Mutating a minibinder against an ERCC4 domain-containing protein

The binder covers a mostly helical surface of its target, an ERCC4 domain-containing protein. An exposed tryptophan and a loop bearing leucine and proline offer nonpolar contact, while arginines and glutamates supply charge alongside them.

Target sequence: MVIKPEIRREMPALGLLPPPDEGFWIVVDTREQTPYFRDYPQVVVKKLDAGDYSLKGFEKEIAVERKGVNDFLTCVGKERERFQRELERMEGYRLKALVIEGTEEDIYTSGFSQLPAATIRWSLMSFMIRYGLHIVLAPRKQAERWVFDMLYYYYTRKRKGTL

Starting binder, 71 residues: QLTKADEMFIDLMGLLILTKAAVEEEGPEKYRDFANHLIEMNQRALEKIDFSDANAEQLRQAIAALQKALQ

Predicted complex (target, then binder):
């Protein structure tokens, strides 16, 4: 088992699945200052064209972006055009995801960015439907598990040739 | 079936309509900075994107309505 005990105990039931083999390596972008997976042994750090997390050998088809609530709201508002360019660079990627470290209530009721809640909601629909972005809202520890599980599932399917 | 211009139109119109409604309901001050940014973003889109004449006119009308709501 290459998954650390703390990660394993936090993941419901997935610990019964085969451990990832020696080919499973999580890529963490060089710009990620406080990265996930700090105690996971199969991590490589390198610059990604898009996203904060990916898999070794699949960097041009997997992008997982991580944002705090306020960072996300900046991407809806003042930095929207820049964020949309990033989503455009991911066109053709097989797995495109955004994990937001917070609750749905956090993003709609935040005073940080002074954005209308309905405008935020419309933006979420645009990112999901127009850009094909899977969006997850979860506290940081759960968000880390989401990223691991997405990458593990993707790797497992690619190893079997089903993706 | 939708062009990229049509997709952008749908996004921008929704943002303008929903933001105008929020400004009208809650007053302009809370949302003024974002609403002004949104107006500028739409004005840039009108310059760079080849919207149909009908869609471009609708965007201009929505911009003007939001500007009026911000008064």
């Amino acid at each position: 088992m290459v998954i650390k005990p703390e990660i394993r105990r936090e993941m419901p039931a997935l610990g019964l699945l085969p451990p990832p083999d020696e080919g499973f390596w999580i890529v963490v972008d060089t710009r990620e200052q406080t990265p996930y997976f700090r105690d996971y042994p199969q991590v490589v750090v390198k610059k990604l064209d898009a996203g904060d997390y990916s898999l070794k050998g699949f960097e041009k088809e997997i992008a997982v972006e991580r944002k705090g609530v306020n960072d996300f709201l900046t991407c809806v508002g003042k930095e929207r055009e820049r964020f949309q360019r990033e989503l455009e660079r991911m066109e053709g990627y097989r797995l495109k995801a955004l994990v937001i470290e917070g609750t749905e209530e956090d993003i709609y009721t935040s005073g940080f960015s002074q954005l209308p809640a309905a405008t935020i909601r419309w933006s979420l629909m645009s990112f999901m439907i127009r850009y094909g972005l899977h969006i997850v809202l979860a506290p940081r520890k759960q968000a880390e598990r989401w990223v691991f599980d997405m990458l593990y599932y993707y790797y497992t399917r690619k190893r079997k040739g089903t993706l | 079936q939708l062009t990229k211009a049509d997709e952008m139109f749908i996004d921008l119109m929704g943002l303008l309509i929903l933001t105008k409604a929020a400004v009208e309901e809650e007053g302009p001050e809370k949302y003024r900075d974002f609403a002004n940014h949104l107006i500028e973003m739409n004005q840039r889109a009108l310059e760079k994107i080849d919207f149909s004449d009908a869609n471009a006119e609708q965007l201009r009308q929505a911009i003007a309505a939001l500007q009026k709501a911000l008064q």

The binder's first helix runs past the target's Arg130, Trp122 and Thr119. Its second helix meets the target loop from Gln114 to Pro116 and the stretch from Gly77 to Glu81. All structures here are modeled, so every effect on binding is a prediction, not a measurement. Each candidate is built from the incumbent, the best design so far, and compared with it. Mutated residues always belong to the binder.

The first candidate changes Glu7 to Leu, and predicted binding is about the same. Glu7, in the first helix, lies against the target's Arg130 and forms a salt bridge with it, whereas leucine only grazes it. The bridge seems dispensable, perhaps because the binder's Asp11 also pairs with that arginine. The starting design remains the incumbent.

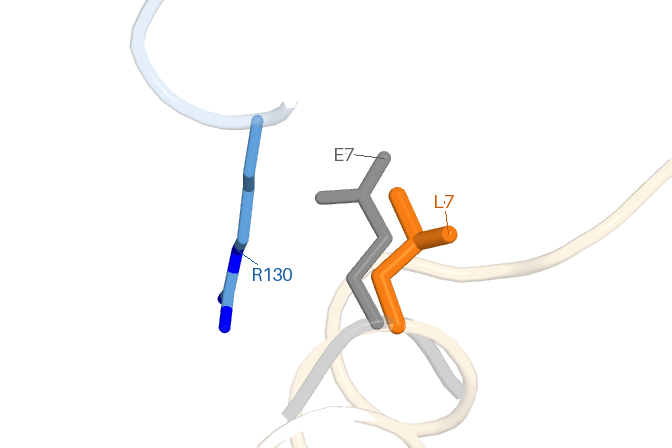
Glu7 to Leu beside the target's Arg130, with the old side chain in gray, the new one in orange and the target in blue. Throughout, dashed lines are the polar contacts of just the one model drawn; only those that persist from model to model count as bonds in the text.

Met41 to Gln is strongly disfavored by the calculation. From the second helix, methionine rests against the target's Arg80 and Glu81. Glutamine keeps only Glu81, and the binder's His37 loses its hydrogen bond to the backbone of the target's Gly77. Charged residues have nonpolar stems, and a polar amide probably covers these less well than methionine does.

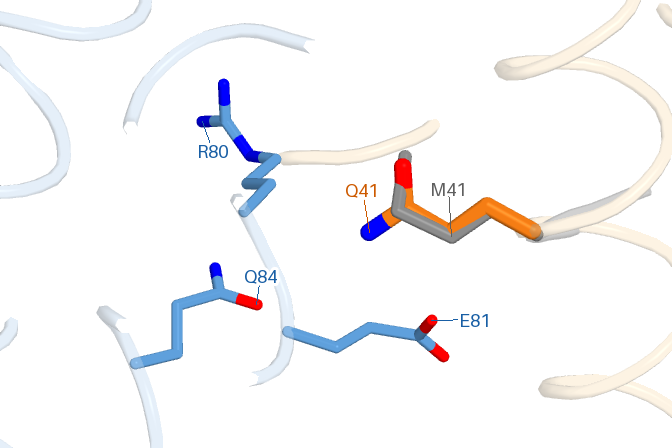
Met41 to Gln, with the target's Arg80, Glu81 and Gln84.

With Ile49 to Val, the candidate outperforms the incumbent in silico. This loop position makes no lasting contact with the target before or after losing a methyl group, so the contacts do not explain the gain. Val49 is carried forward.

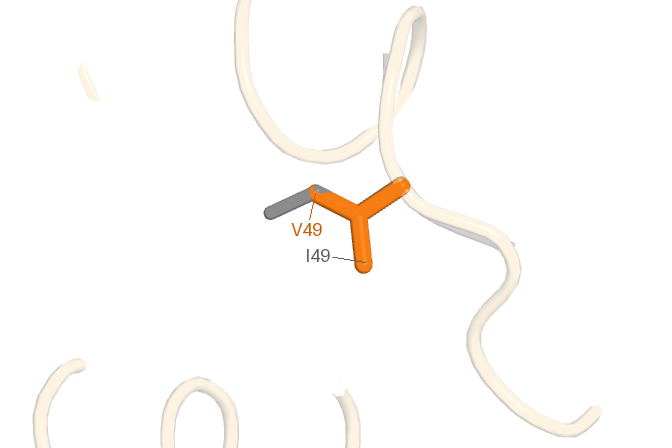
Ile49 to Val, with no target residue near enough to be drawn.

Met8 to Asp gives stronger predicted binding. Methionine, in the first helix, hardly reaches the target's Arg130, while aspartate forms a salt bridge with it. The binder's Lys4 now also sits near that arginine, a meeting of like charges, but the new pairing appears to outweigh any repulsion. Asp8 joins the incumbent.

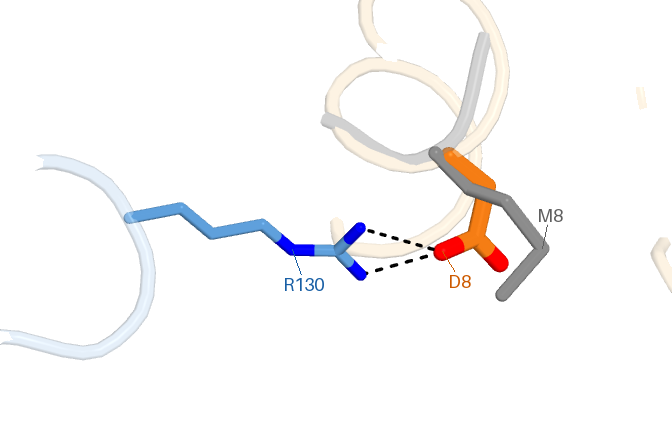
Met8 to Asp, with the target's Arg130.

The next candidate, Lys4 to Trp, underperforms in silico. Although close to the target's Arg130, the lysine near the start of the first helix forms a salt bridge with the target's Glu88. Tryptophan merely brushes both residues. It removes the like charge, but apparently offers too little to make up for the lost bridge, and Lys4 stays.

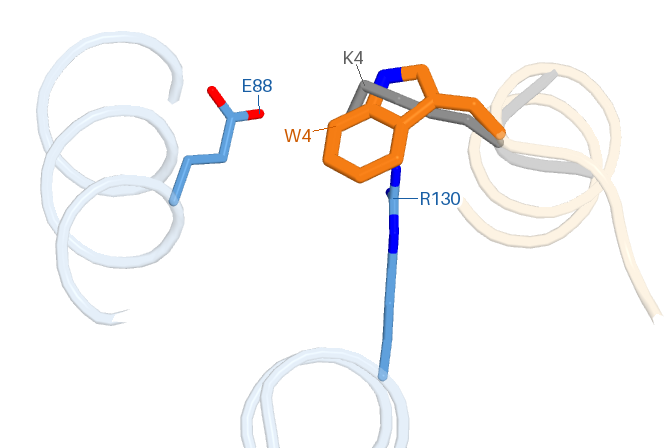
Lys4 to Trp, with the target's Glu88 and Arg130.

Glu7 to Gln leaves the prediction essentially level. The neutral amide still lies against the target's Arg130 but cannot form the salt bridge. As with leucine, giving up the charge at this position seems to cost little. The incumbent is unchanged.

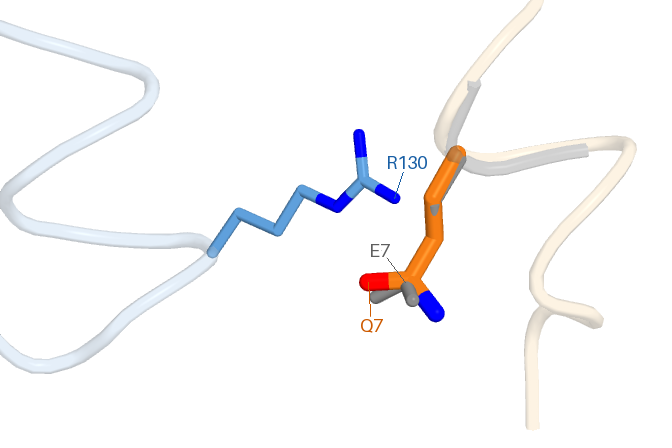
Glu7 to Gln, with the target's Arg130.

For Leu15 to Tyr, predicted binding is weaker. Leucine, midway along the first helix, fits against the target's Arg80 and Trp122. Tyrosine keeps both, reaches Thr119 and Ser123, and hydrogen-bonds to Arg80, but the binder's Ile10 loses its packing against Trp122. A rigid ring may be awkward to accommodate here, and its extra contacts do not yield a better design.

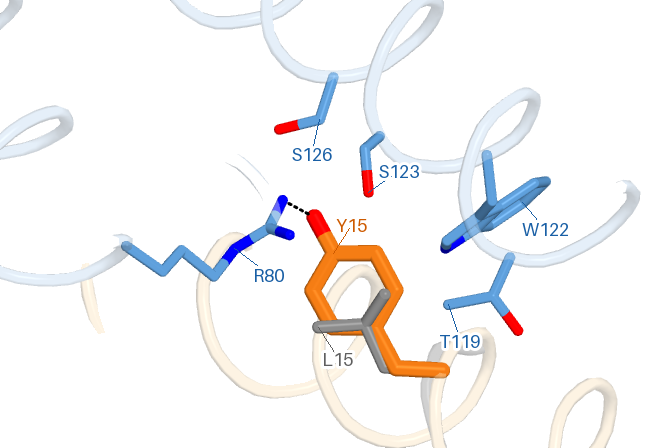
Leu15 to Tyr among the target's Arg80, Thr119, Trp122, Ser123 and Ser126.

Leu18 to Phe is neither favored nor disfavored by the calculation. Both side chains reach from the first helix to the target's Ala118 and Trp122, and the binder's Ile10 gains a backbone hydrogen bond with Trp122. This nonpolar patch seems to have room for a ring without rewarding it. Leu18 is retained.

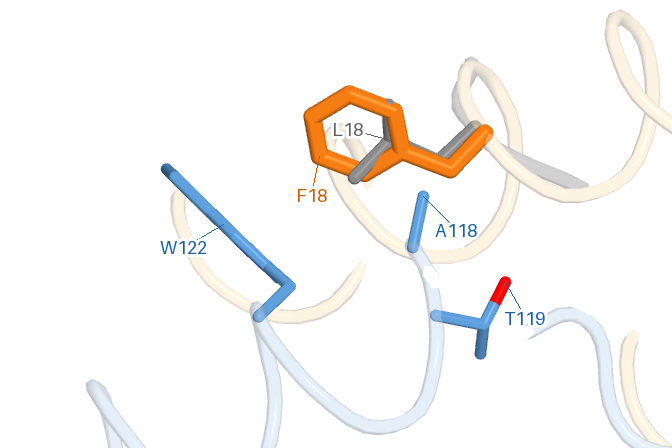
Leu18 to Phe, with the target's Ala118, Thr119 and Trp122.

Leu15 to Glu underperforms by a wide margin in silico. Leucine's contacts with the target's Arg80 and Trp122 have no counterpart to inspect, because the modeling cannot place this candidate reliably. A nearby arginine might seem to invite an acid, but the likely problem is the cost of stripping water from a carboxylate in a site suited to nonpolar packing.

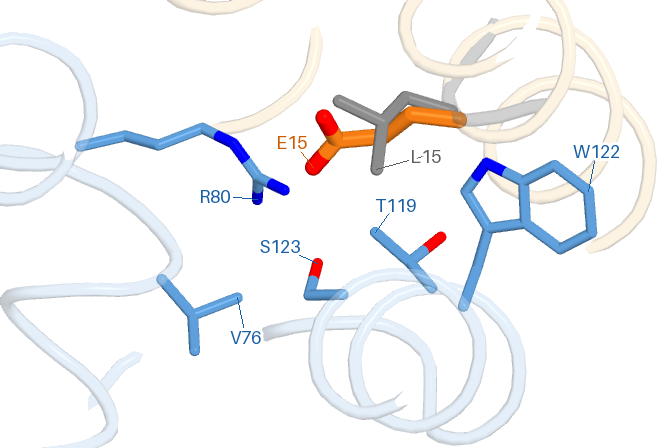
Leu15 to Glu, overlaid on the incumbent's pose, with the target's Val76, Arg80, Thr119, Trp122 and Ser123.

Asp11 to Glu together with Leu15 to Val is disfavored by the calculation. Asp11, in the first helix, has a backbone hydrogen bond with the target's Trp122, a hydrogen bond to Ser126 and a salt bridge to Arg130. Glutamate keeps these and adds a bridge to Arg80 and a hydrogen bond to Gln84, while the binder's Glu7 loses its bridge to Arg130. The shorter valine trades Arg80 and Trp122 for Thr119. Lost packing could outweigh the polar gains, but the two effects cannot be separated.

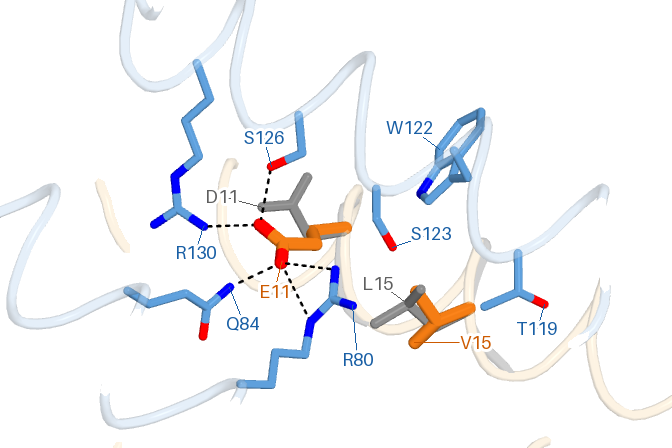
Asp11 to Glu and Leu15 to Val, with the target's Arg80, Gln84, Thr119, Trp122, Ser123, Ser126 and Arg130.

Pairing Glu7 to Leu with Leu15 to Met makes predicted binding stronger. Leu7 rests against the target's Arg130 without the former salt bridge. Met15 keeps the target's Arg80 and exchanges Trp122 for Thr119, and its flexible, unbranched chain may suit that space. Leu7 alone was neutral, which points toward Met15, but that comparison preceded Val49 and Asp8, so the credit is uncertain. Both mutations enter the incumbent.

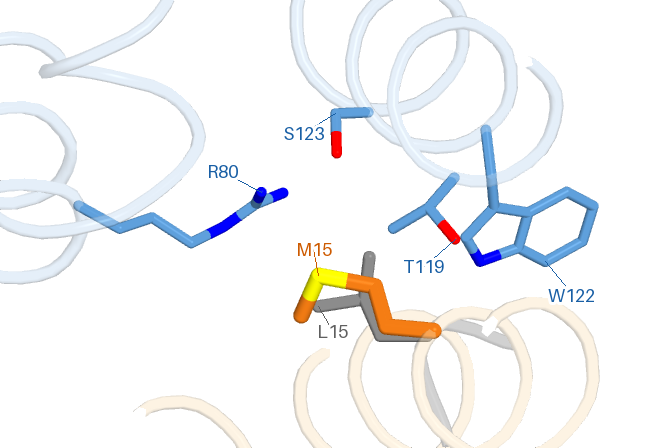
Leu15 to Met, with the target's Arg80, Thr119, Trp122 and Ser123.

Tyr31 to Met yields a candidate that underperforms in silico. The tyrosine, in the second helix, lies across the target's Gln114, Leu115 and Pro116. Methionine only skims Gln114 and Pro116, and the binder's Lys30 loses its contact with Gln114. A broad ring probably covers this loop better than a slender chain, consistent with the common stacking of aromatics on proline.

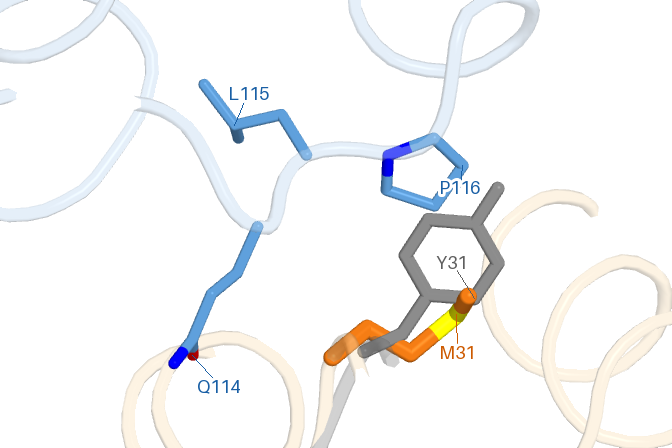
Tyr31 to Met beside the target's Gln114, Leu115 and Pro116.

When Leu18 to Ile is combined with Met41 to Ile, predicted binding is much weaker. Ile18 keeps the target's Ala118 and Trp122 and adds Thr119, while Ile41 keeps Glu81 but loses Arg80. Elsewhere, the binder's His37 loses its hydrogen bond to Gly77, its Thr19 no longer rests against Pro116, and its Asp8 comes near the like-charged Glu88 of the target. The losses around position 41 echo those with glutamine, although neither mutation is isolated here.

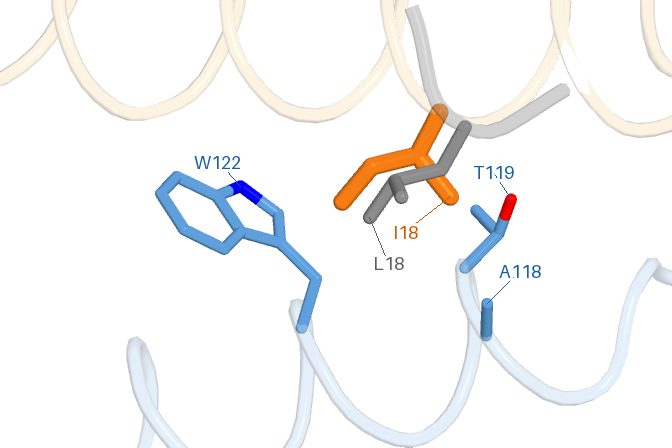
Leu18 to Ile, with the target's Ala118, Thr119 and Trp122.

The calculation heavily disfavors Met41 to Lys. Lysine gains a salt bridge with the target's Glu81 but gives up methionine's contact with Arg80. The binder's His37 and Phe34 lose their contacts with the target's Gly77, and Lys30 loses Gln114. Glutamine, isoleucine and lysine all forfeit both Arg80 and the His37 hydrogen bond, suggesting that methionine's long, nonpolar chain helps seat the second helix.

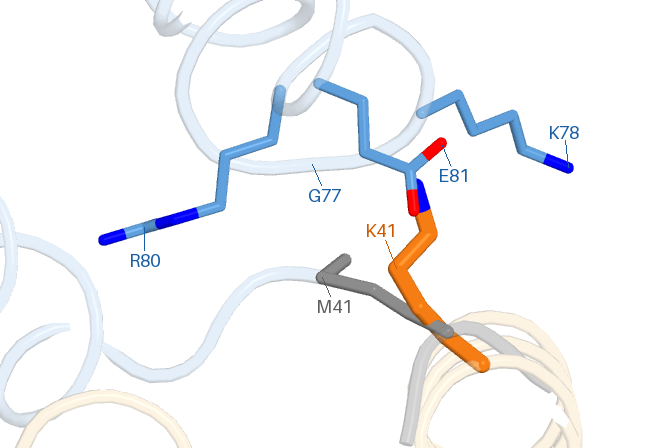
Met41 to Lys, with the target's Gly77, Lys78, Arg80 and Glu81.

A candidate carrying Gly14 to Lys and Met15 to Phe falls far short of the incumbent in silico. Glycine, in the first helix, scarcely meets the target's Trp122, whereas lysine lies against it. Phenylalanine keeps the target's Arg80 and swaps Thr119 for Trp122 and Ser123. The binder's Asp11 loses its backbone hydrogen bond with Trp122. Added bulk may crowd the tryptophan, though either mutation could be responsible.

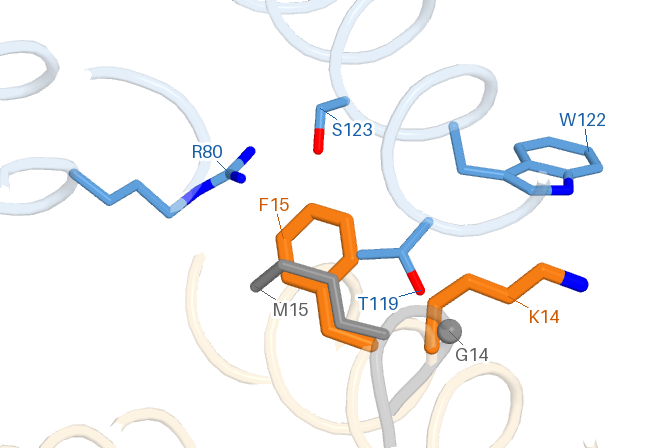
Gly14 to Lys and Met15 to Phe, with the target's Arg80, Thr119, Trp122 and Ser123.

Predicted binding weakens with Leu18 to Gln. Glutamine touches the same target residues as leucine, Ala118 and Trp122, while the binder's Lys30 loses Gln114. Since phenylalanine was tolerated here, polarity is the likelier difficulty: an amide gains little from covering a methyl group and an indole ring.

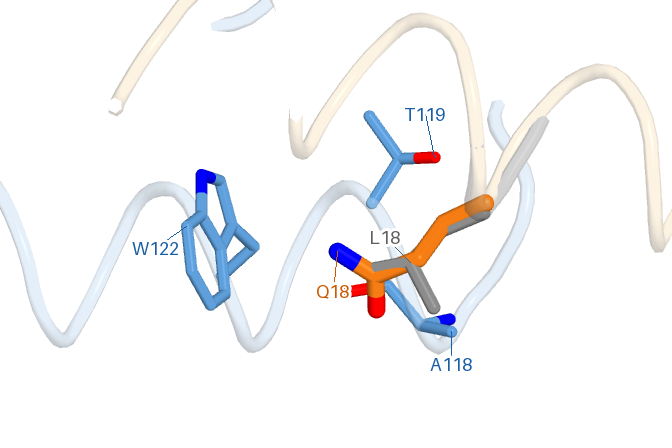
Leu18 to Gln, with the target's Ala118, Thr119 and Trp122.

Asp11 to Trp is sharply disfavored by the calculation. Aspartate links the first helix to the target's Trp122, Ser126 and Arg130, and with tryptophan no trustworthy bound arrangement emerges. Removing the charge and inserting a large ring plausibly disrupts this polar network, so Asp11 stays.

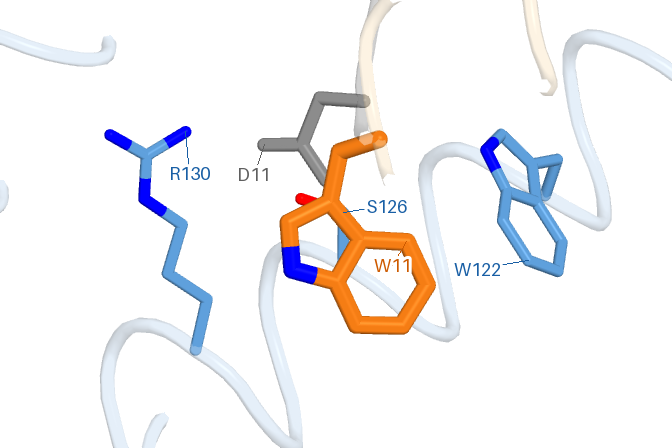
Asp11 to Trp, with the target's Trp122, Ser126 and Arg130.

With Arg44 to Ser, the candidate underperforms in silico. Arginine extends from the second helix to form a salt bridge with the target's Glu81. The short, neutral serine makes no sustained contact, and the binder's Lys30 again loses Gln114. The missing bridge is the simplest explanation, and Arg44 is kept.

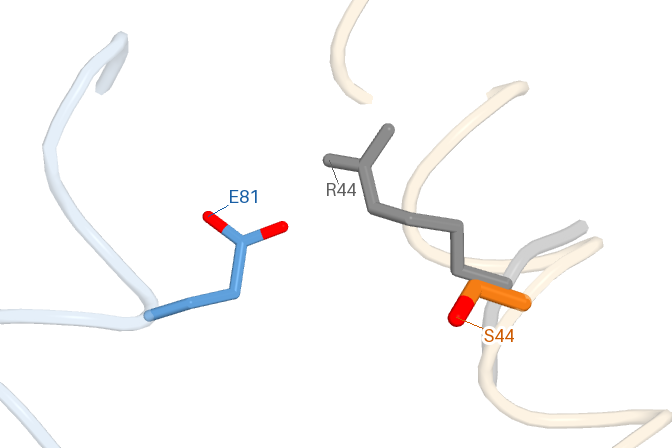
Arg44 to Ser, with the target's Glu81.

The best design overall carries Glu7 to Leu, Met8 to Asp, Leu15 to Met and Ile49 to Val. Its predicted binding is much stronger than that of the starting design, and its interface is modeled with confidence.

Final sequence: QLTKADLDFIDLMGMLILTKAAVEEEGPEKYRDFANHLIEMNQRALEKVDFSDANAEQLRQAIAALQKALQ

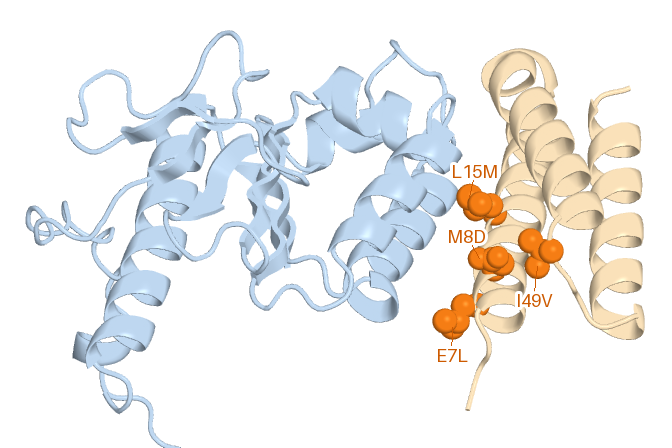
The whole final complex, with the target in pale blue, the binder in pale orange and the side chains that differ from the start as orange spheres.

Against this target, the predictions favor nonpolar packing framed by well-placed charges. On the binder, that means a flexible, nonpolar side chain such as methionine at position 15 against the target's Arg80 and Thr119, leucine or phenylalanine at 18 against Ala118 and Trp122, and methionine at 41 across Arg80 and Glu81. The target loop around Pro116 favors a ring at 31, with the binder's Phe34, never varied, beside it. Aspartates at 8 and 11 pair with the target's Arg130, lysine at 4 with Glu88, and arginine at 44 with Glu81. Position 7 needs no charge, and valine at 49 is favored for reasons the interface does not reveal.

The predictions argue against an acid or a ring at 15, an amide at 18, a polar or charged replacement at 41, a bulky aromatic at 11, and removing the charge at 4 or 44. They also discourage chasing a new hydrogen bond or salt bridge at the expense of packing that is already in place.